Engineer: The target is the Mug135-like C-terminal domain-containing protein from Phlebopus sp. FC_14.

Target sequence: MLFQQQQDQRFINVEARLDNTEARLDNMEAMLDNVEARLVDVTEISYQAFNRGCGDGTRVRYKIIPFRMPDGALALPQQFGLPLLVDVDIIEDLTDEQLNSYLDHYHVGRAGNLLRQTKIARLKGFVGCARRRDVPA

Starting nanobody, numbered sequentially along the chain: QVQLQESGGGLVEAGGSLRLSCLGSGLTFRIKAMGWFRQAPGKEREFVASIASKTGETNYADSVKGRFTISRDNAKNTVYLQMSSLKPEDTAVYYCAGFLRFLLSVWGQGTQVTVSS

In silico complex, binder last:
Amino acid sequence: MLFQQQQDQRFINVEARLDNTEARLDNMEAMLDNVEARLVDVTEISYQAFNRGCGDGTRVRYKIIPFRMPDGALALPQQFGLPLLVDVDIIEDLTDEQLNSYLDHYHVGRAGNLLRQTKIARLKGFVGCARRRDVPA
Amino acid sequence: QVQLQESGGGLVEAGGSLRLSCLGSGLTFRIKAMGWFRQAPGKEREFVASIASKTGETNYADSVKGRFTISRDNAKNTVYLQMSSLKPEDTAVYYCAGFLRFLLSVWGQGTQVTVSS
Repeated sequence: MLFQQQQDQRFINVEARLDNTEARLDNMEAMLDNVEARLVDVTEISYQAFNRGCGDGTRVRYKIIPFRMPDGALALPQQFGLPLLVDVDIIEDLTDEQLNSYLDHYHVGRAGNLLRQTKIARLKGFVGCARRRDVPA
Repeated sequence: QVQLQESGGGLVEAGGSLRLSCLGSGLTFRIKAMGWFRQAPGKEREFVASIASKTGETNYADSVKGRFTISRDNAKNTVYLQMSSLKPEDTAVYYCAGFLRFLLSVWGQGTQVTVSS
């Protein structure tokens, strides 16, 4: 009788520890999500600003801005089979499918009938590429 | 720690249908989004579809919109790709990917889909 009550209490105590551990893990995951979201914002702004100083990107390559996946995850464009946007020439040489994929994943809106030239300009604006007209004299 | 395994590939006639499955095992709660990707011979890997783990928001490549549907069954830790109106150009190895925090990802081994004309 007494030993059974002690065993039952030990099971109850273990269950309580597991519940508390699960709650702490949930809180840690929420904190990690918040840290990641802030990291994404800082990285995007910092890389865009850096890229504005690179001109056409041929001498100092553009930094690669990560994709914002749903639910706050980050991904690299390379994981999607996309070419790295390190200079203006690569941006202008994208296939239509690659261009649409970049616009969609960067959440730079596109209407269904936008001209390719307009899509390129929007992607350049997001990346921080200010130029295509620095043609050598 | 997290592992993904694709299944359901095979040979199918043009116009047919096929359902791919991606079974997750291990610490699957770490996966924030799941995606399907494909790689045809001599081509680079390309995005097909994705689904968010929390919101269920879906995204599709233009080439598959209206023909493919991504879905999930959380009780089975499985994500599906329902493929309909298949074309020979859909022939590829299909990979399942899971996207974690801080640019981490996990990938399955791939399953072959062959669409005959």

Analyst: All the structures and outcomes here are computed predictions, and none is a laboratory measurement.

Engineer: The first step is A33→F, in the binder's CDR1. What does it do?

Analyst: It is predicted to strengthen binding greatly. Alanine only grazes target M69 and P70, whereas phenylalanine rests against M69 and A73. The ring probably covers a nonpolar patch that a methyl group leaves exposed. This design becomes the parent.

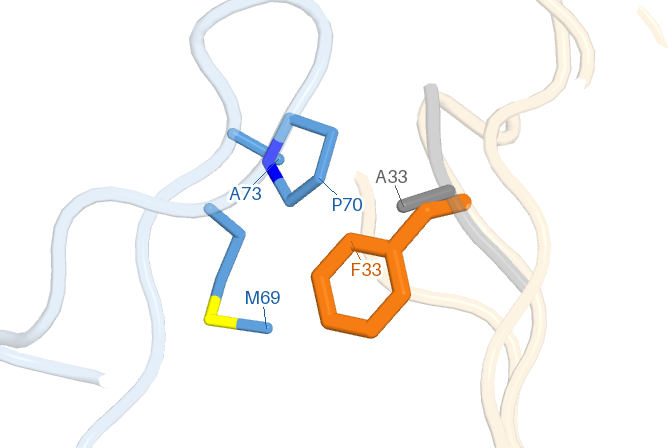
A33→F near target M69, P70 and A73, with the old side chain in gray, the new one in orange and target residues in blue. Only one of the repeated predictions is pictured each time, with dashes for its possible hydrogen bonds; the description keeps to bonds found in a majority of the models.

Engineer: What about S53→G in CDR2, with F99→Y and R101→Y in CDR3?

Analyst: That set is expected to hurt badly, so the parent stays. In the parent, S53 makes a backbone hydrogen bond to target D71, F99 lies against target A75 and Q79, and R101 forms salt bridges with target E29 and D33. Tyrosine cannot supply that positive charge, but the variant has no reliable pose, and the blame cannot be assigned.

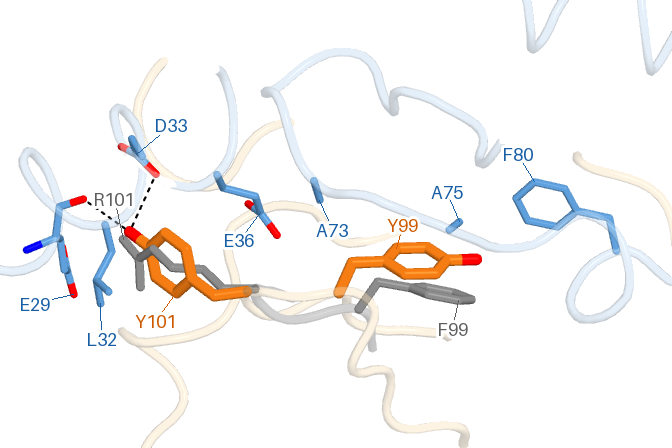
R101→Y and F99→Y with target E29, D33, E36, A75 and F80.

Engineer: And T55→S, in CDR2?

Analyst: This is predicted to improve binding, and it is carried forward. Serine keeps both backbone and side-chain hydrogen bonds to target D71, giving up threonine's packing there. Binder K32 gains a salt bridge with target E36, while binder S53 loses its bond to D71. The hydroxyl seems to be the useful part, and dropping the methyl may let the loops settle differently.

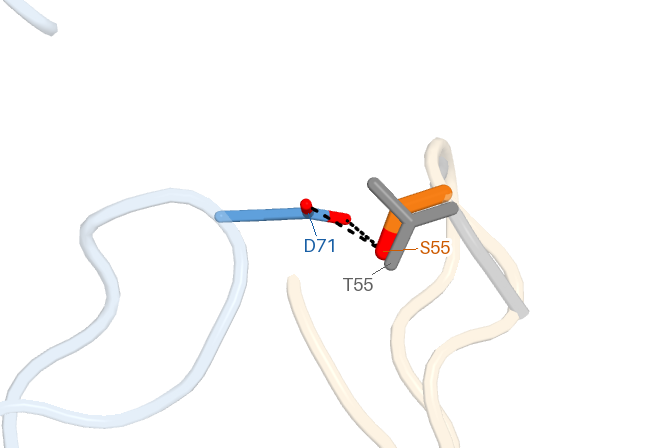
T55→S beside target D71.

Engineer: How does S105→V in CDR3 fare?

Analyst: It is predicted to be harmless, with no gain, and is not kept. A hydrogen bond to target Q79 gives way to nonpolar contact with the same residue, and binder F102 picks up target L32. The exchange appears roughly even.

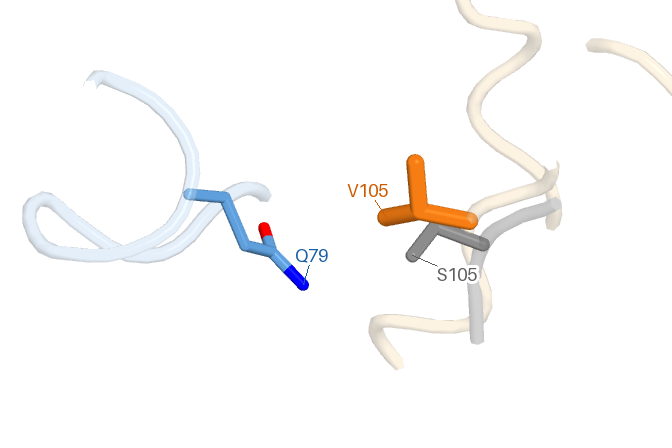
S105→V beside target Q79.

Engineer: Suppose K32→F, A52→R and F99→Q go in together.

Analyst: They are predicted to impair binding severely, and the parent stands. Binder K32 had salt bridges to target D33 and E36 and a hydrogen bond to the backbone of target D71, none of which a phenyl ring can make. The step also puts a long side chain where binder A52 meets D71, and removes the ring at 99. Any of these could matter, and the variant's placement is too uncertain to say which.

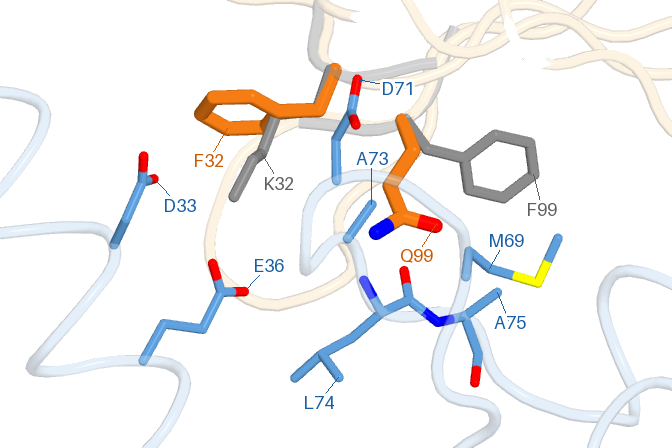
F99→Q and K32→F, laid onto the parent's pose, with target D33, E36, M69, D71 and A75.

Engineer: What happens with S50→N and S55→A in CDR2, plus F99→P?

Analyst: A large weakening of binding is predicted, so they are dropped. Alanine at 55 loses both hydrogen bonds to target D71. Proline at 99 leaves target A75 and Q79 and merely brushes L74, while position 50 remains marginal. Binder R30 gains a salt bridge with target E29, but binder K32 loses its own with target E36. Losing a polar anchor and a hydrophobic one together plausibly explains the result.

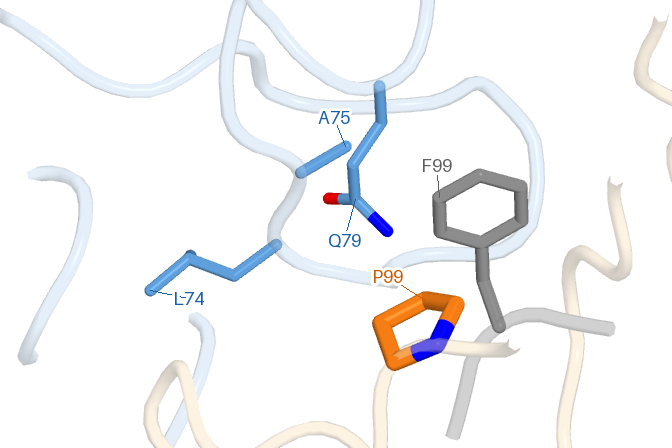
F99→P with target L74, A75 and Q79.

Engineer: What does A52→G do alone?

Analyst: It is expected to make little difference, and the parent keeps alanine. Packing against target D71 fades, and binder K32 and D62 each lose a polar contact. Binder S53 regains its backbone hydrogen bond to D71, which may compensate.

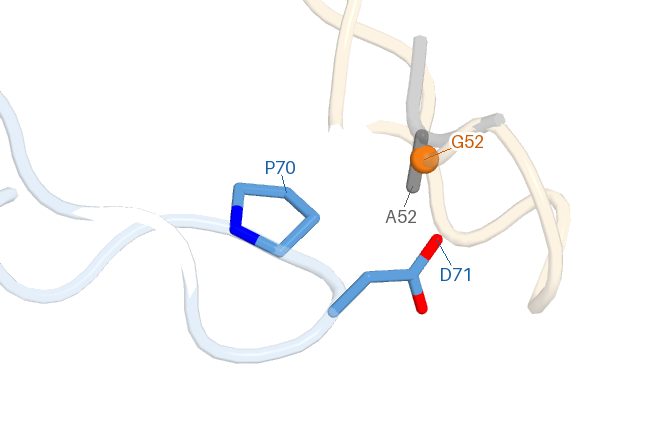
A52→G near target P70 and D71.

Engineer: Take three CDR3 substitutions: F99→M, R101→K and L103→F.

Analyst: Together they are predicted to be harmful, and are not adopted. Methionine keeps target Q79 but loses A75. Lysine still pairs with the target's acidic helix, though without arginine's hydrogen bond to the E29 backbone. Phenylalanine at 103 retains target L74, A75 and L76 and adds contacts with P66 and Q79. The visible losses are at 99 and 101, but this step cannot separate them.

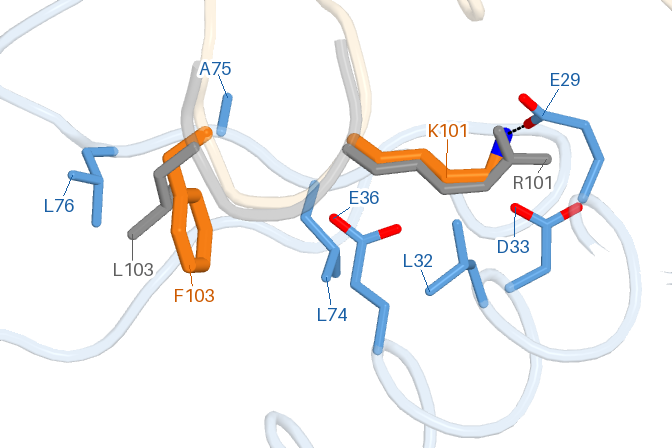
L103→F and R101→K with target E29, D33, E36, L74, A75 and L76.

Engineer: And S50→A, E57→K and S105→Y?

Analyst: These are expected to hurt, leaving the parent unchanged. Position 50 loses its faint contact with target M69, lysine at 57 mostly lets go of target P70, and tyrosine at 105 gives up the hydrogen bond to target Q79 with little in return. Binder D62 also loses its bond to target N100. Several small losses may add up.

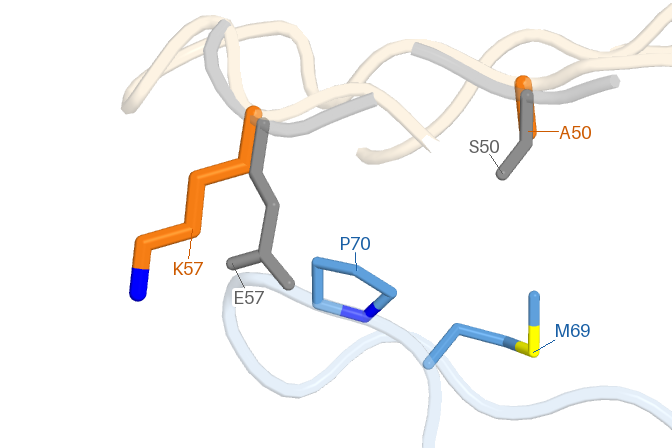
E57→K and S50→A near target M69 and P70.

Engineer: What if F33→Y adds a hydroxyl to the CDR1 ring?

Analyst: That is predicted to weaken binding, so phenylalanine stays. Tyrosine still meets target M69 but trades A73 for P70, and binder F99 loses target Q79. The hydroxyl may fit poorly in this largely nonpolar spot and displace the ring.

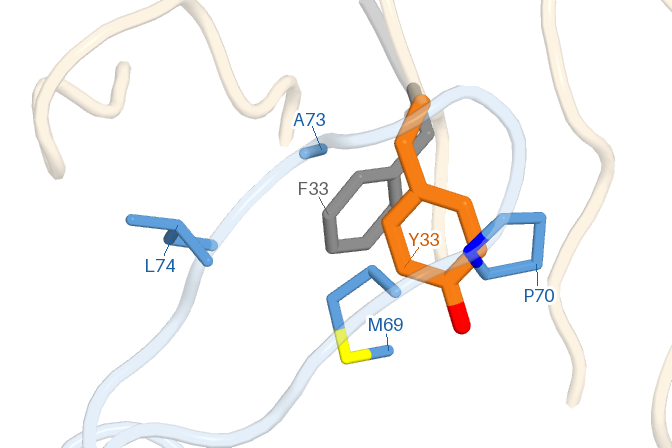
F33→Y with target M69, P70, A73 and L74.

Engineer: How about F33→A, combined with S50→Y and A52→T?

Analyst: The combination is predicted to be helpful and becomes the parent. Alanine at 33 loses target A73 but still touches M69. Tyrosine at 50 lies against target M69 and P70, where serine hardly reached, and threonine at 52 adds P70 contact and a hydrogen bond to target D71. Binder F99 shifts from target Q79 to M69, and binder L103 gains target P66. It looks as though the job of covering M69 passes from CDR1 to CDR2, though this step credits no single substitution.

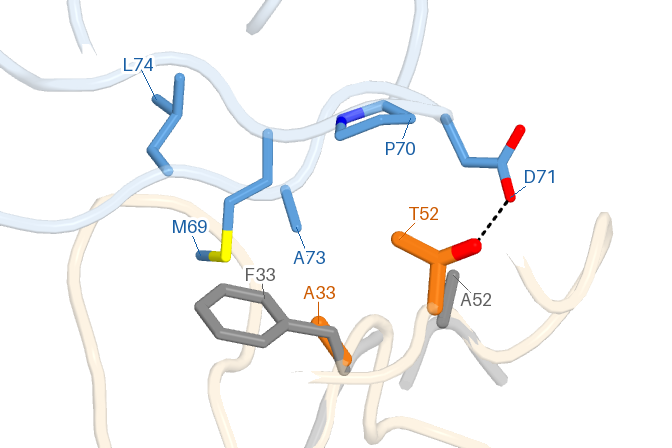
F33→A and A52→T with target M69, P70, D71 and A73.

Engineer: From there, what do S55→K, F99→S and F102→Y give?

Analyst: They are predicted to impair binding sharply and are discarded. Lysine at 55 keeps the backbone bond to target D71 but loses the side-chain one, despite its complementary charge. Serine at 99 exchanges packing on target M69 and A75 for a hydrogen bond to the L74 backbone. Tyrosine at 102 holds target E36 but moves from L32 to L39. Binder K32 loses its E36 salt bridge too, so the damage may be spread across all three loops.

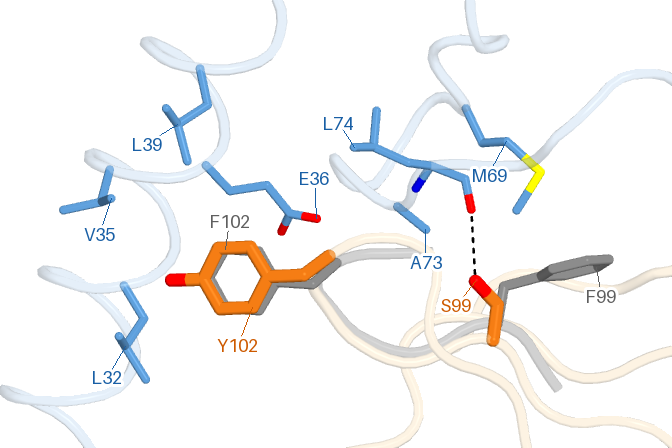
F102→Y and F99→S with target L32, E36, L39, M69 and L74.

Engineer: What about rebuilding CDR2 with T52→G, S53→G and K54→Y?

Analyst: Predicted binding is about the same, and the parent is retained. Threonine's packing and hydrogen bond largely vanish, but positions 53 and 54 now bond to target D71 through their backbones, and binder Y50 reaches target F80 and H105. This stretch can apparently hold D71 in more than one way.

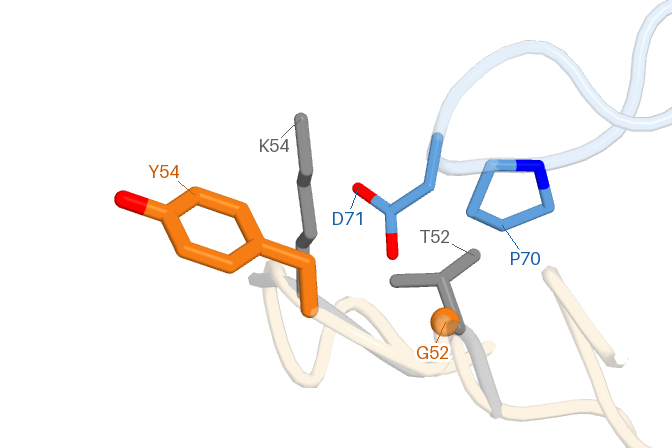
T52→G and K54→Y near target P70 and D71.

Engineer: Does F29→S in CDR1 matter?

Analyst: The change is predicted to be neutral and is not taken up. The ring's contact with the target's E29 disappears, while binder K54 gains a salt bridge with target D33. Either the ring contributes little against an acidic residue, or the new pairing offsets its loss.

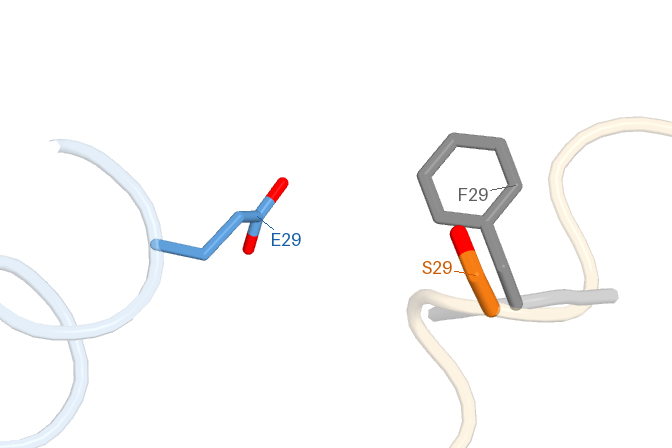
F29→S beside target E29.

Engineer: And Y50→S on its own?

Analyst: It is expected to hurt a great deal, so tyrosine remains. Serine gives up the packing on target M69 and P70, leaving only a glancing touch on M69. This isolates Y50 as a major contributor in this parent. With alanine at 33, neither position now offers that patch a ring, just as in the starting design.

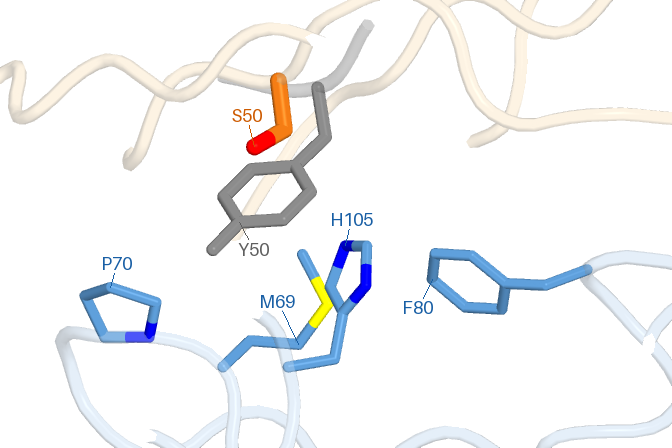
Y50→S with target M69, P70, F80 and H105.

Engineer: What does L103→F do without other substitutions?

Analyst: It is predicted to be harmless but no better, and leucine stays. Both side chains lie against target P66, L74, A75 and L76. The variant adds a backbone hydrogen bond to target Q79, and binder F99 and D62 gain contacts, yet these bring no clear benefit. Leucine probably covers the surface well enough. It also suggests that the earlier three-part CDR3 step suffered at 99 or 101, although that parent differed.

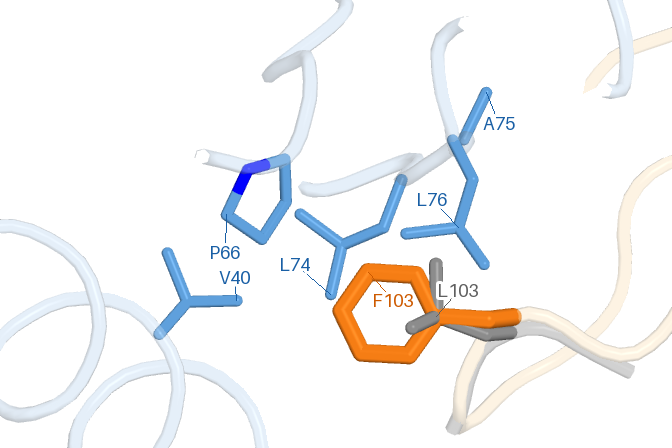
L103→F with target P66, L74, A75 and L76.

Engineer: How does R30→H in CDR1 turn out?

Analyst: No real change in binding is predicted, and the parent stands. Neither side chain makes lasting contact with the target. Binder R101 loses its hydrogen bond to the backbone of target E29, apparently at little cost.

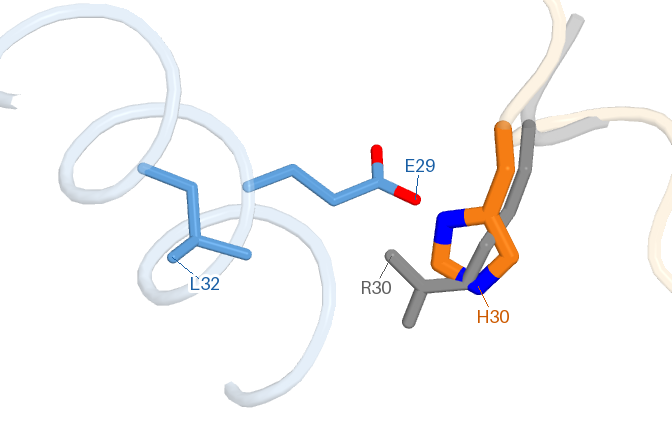
R30→H near target E29 and L32.

Engineer: And F99→S by itself?

Analyst: This is predicted to weaken binding and is not kept. Serine bonds to the backbone of target L74 but abandons M69 and A75, and binder A33 loses M69 as well. One hydrogen bond seems a poor replacement for a ring on a nonpolar surface. The drop is smaller than when S55→K and F102→Y came with it, so one or both of those probably added harm.

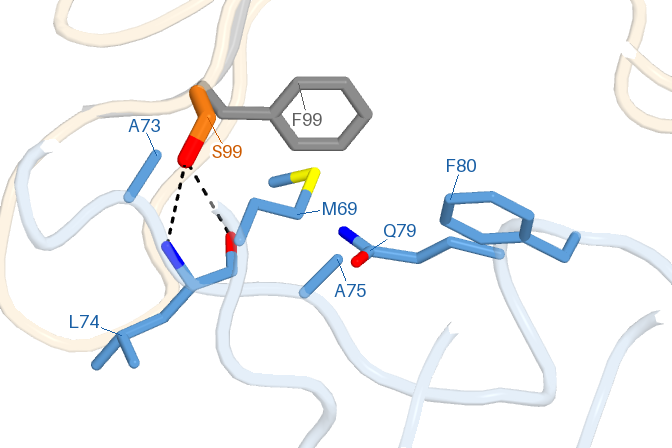
F99→S with target M69, L74, A75, Q79 and F80.

Engineer: Which design comes out best overall?

Analyst: The one carrying S50→Y, A52→T and T55→S, with position 33 back at alanine. It is predicted to bind far better than the start, with a confidently modelled interface.

Its sequence is: QVQLQESGGGLVEAGGSLRLSCLGSGLTFRIKAMGWFRQAPGKEREFVAYITSKSGETNYADSVKGRFTISRDNAKNTVYLQMSSLKPEDTAVYYCAGFLRFLLSVWGQGTQVTVSS

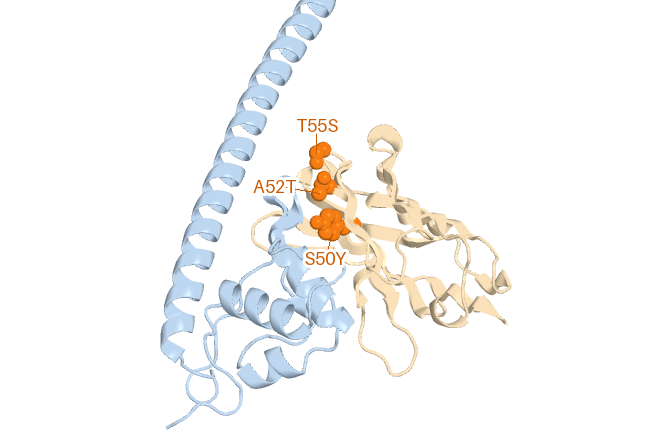
The whole final complex, with the target in pale blue, the binder in pale orange and side chains that differ from the start as orange spheres.

Engineer: So what does this target want from a binder?

Analyst: Above all, the predictions favor an aromatic ring against target M69, from binder Y50 or, when 50 is serine, from phenylalanine at 33. They also favor binder F99 on target M69 and A75, and leucine or phenylalanine at 103 along target L74 to L76. Target D71 is suited by hydrogen bonds from the CDR2 backbone and a small hydroxyl side chain at 55.

The modelled interface also sets positive charges, binder K32 and R101, against the acidic helix bearing target D33 and E36. Binder F102 rests on that helix, and framework F37 and F47 meet target F80. None of these is varied alone, so their importance is less certain.

The predictions argue against leaving both 33 and 50 small, putting tyrosine at 33, or replacing F99, since every design that does so fares worse than the alternative. Binder positions 29, 30 and 52 to 54 look more forgiving.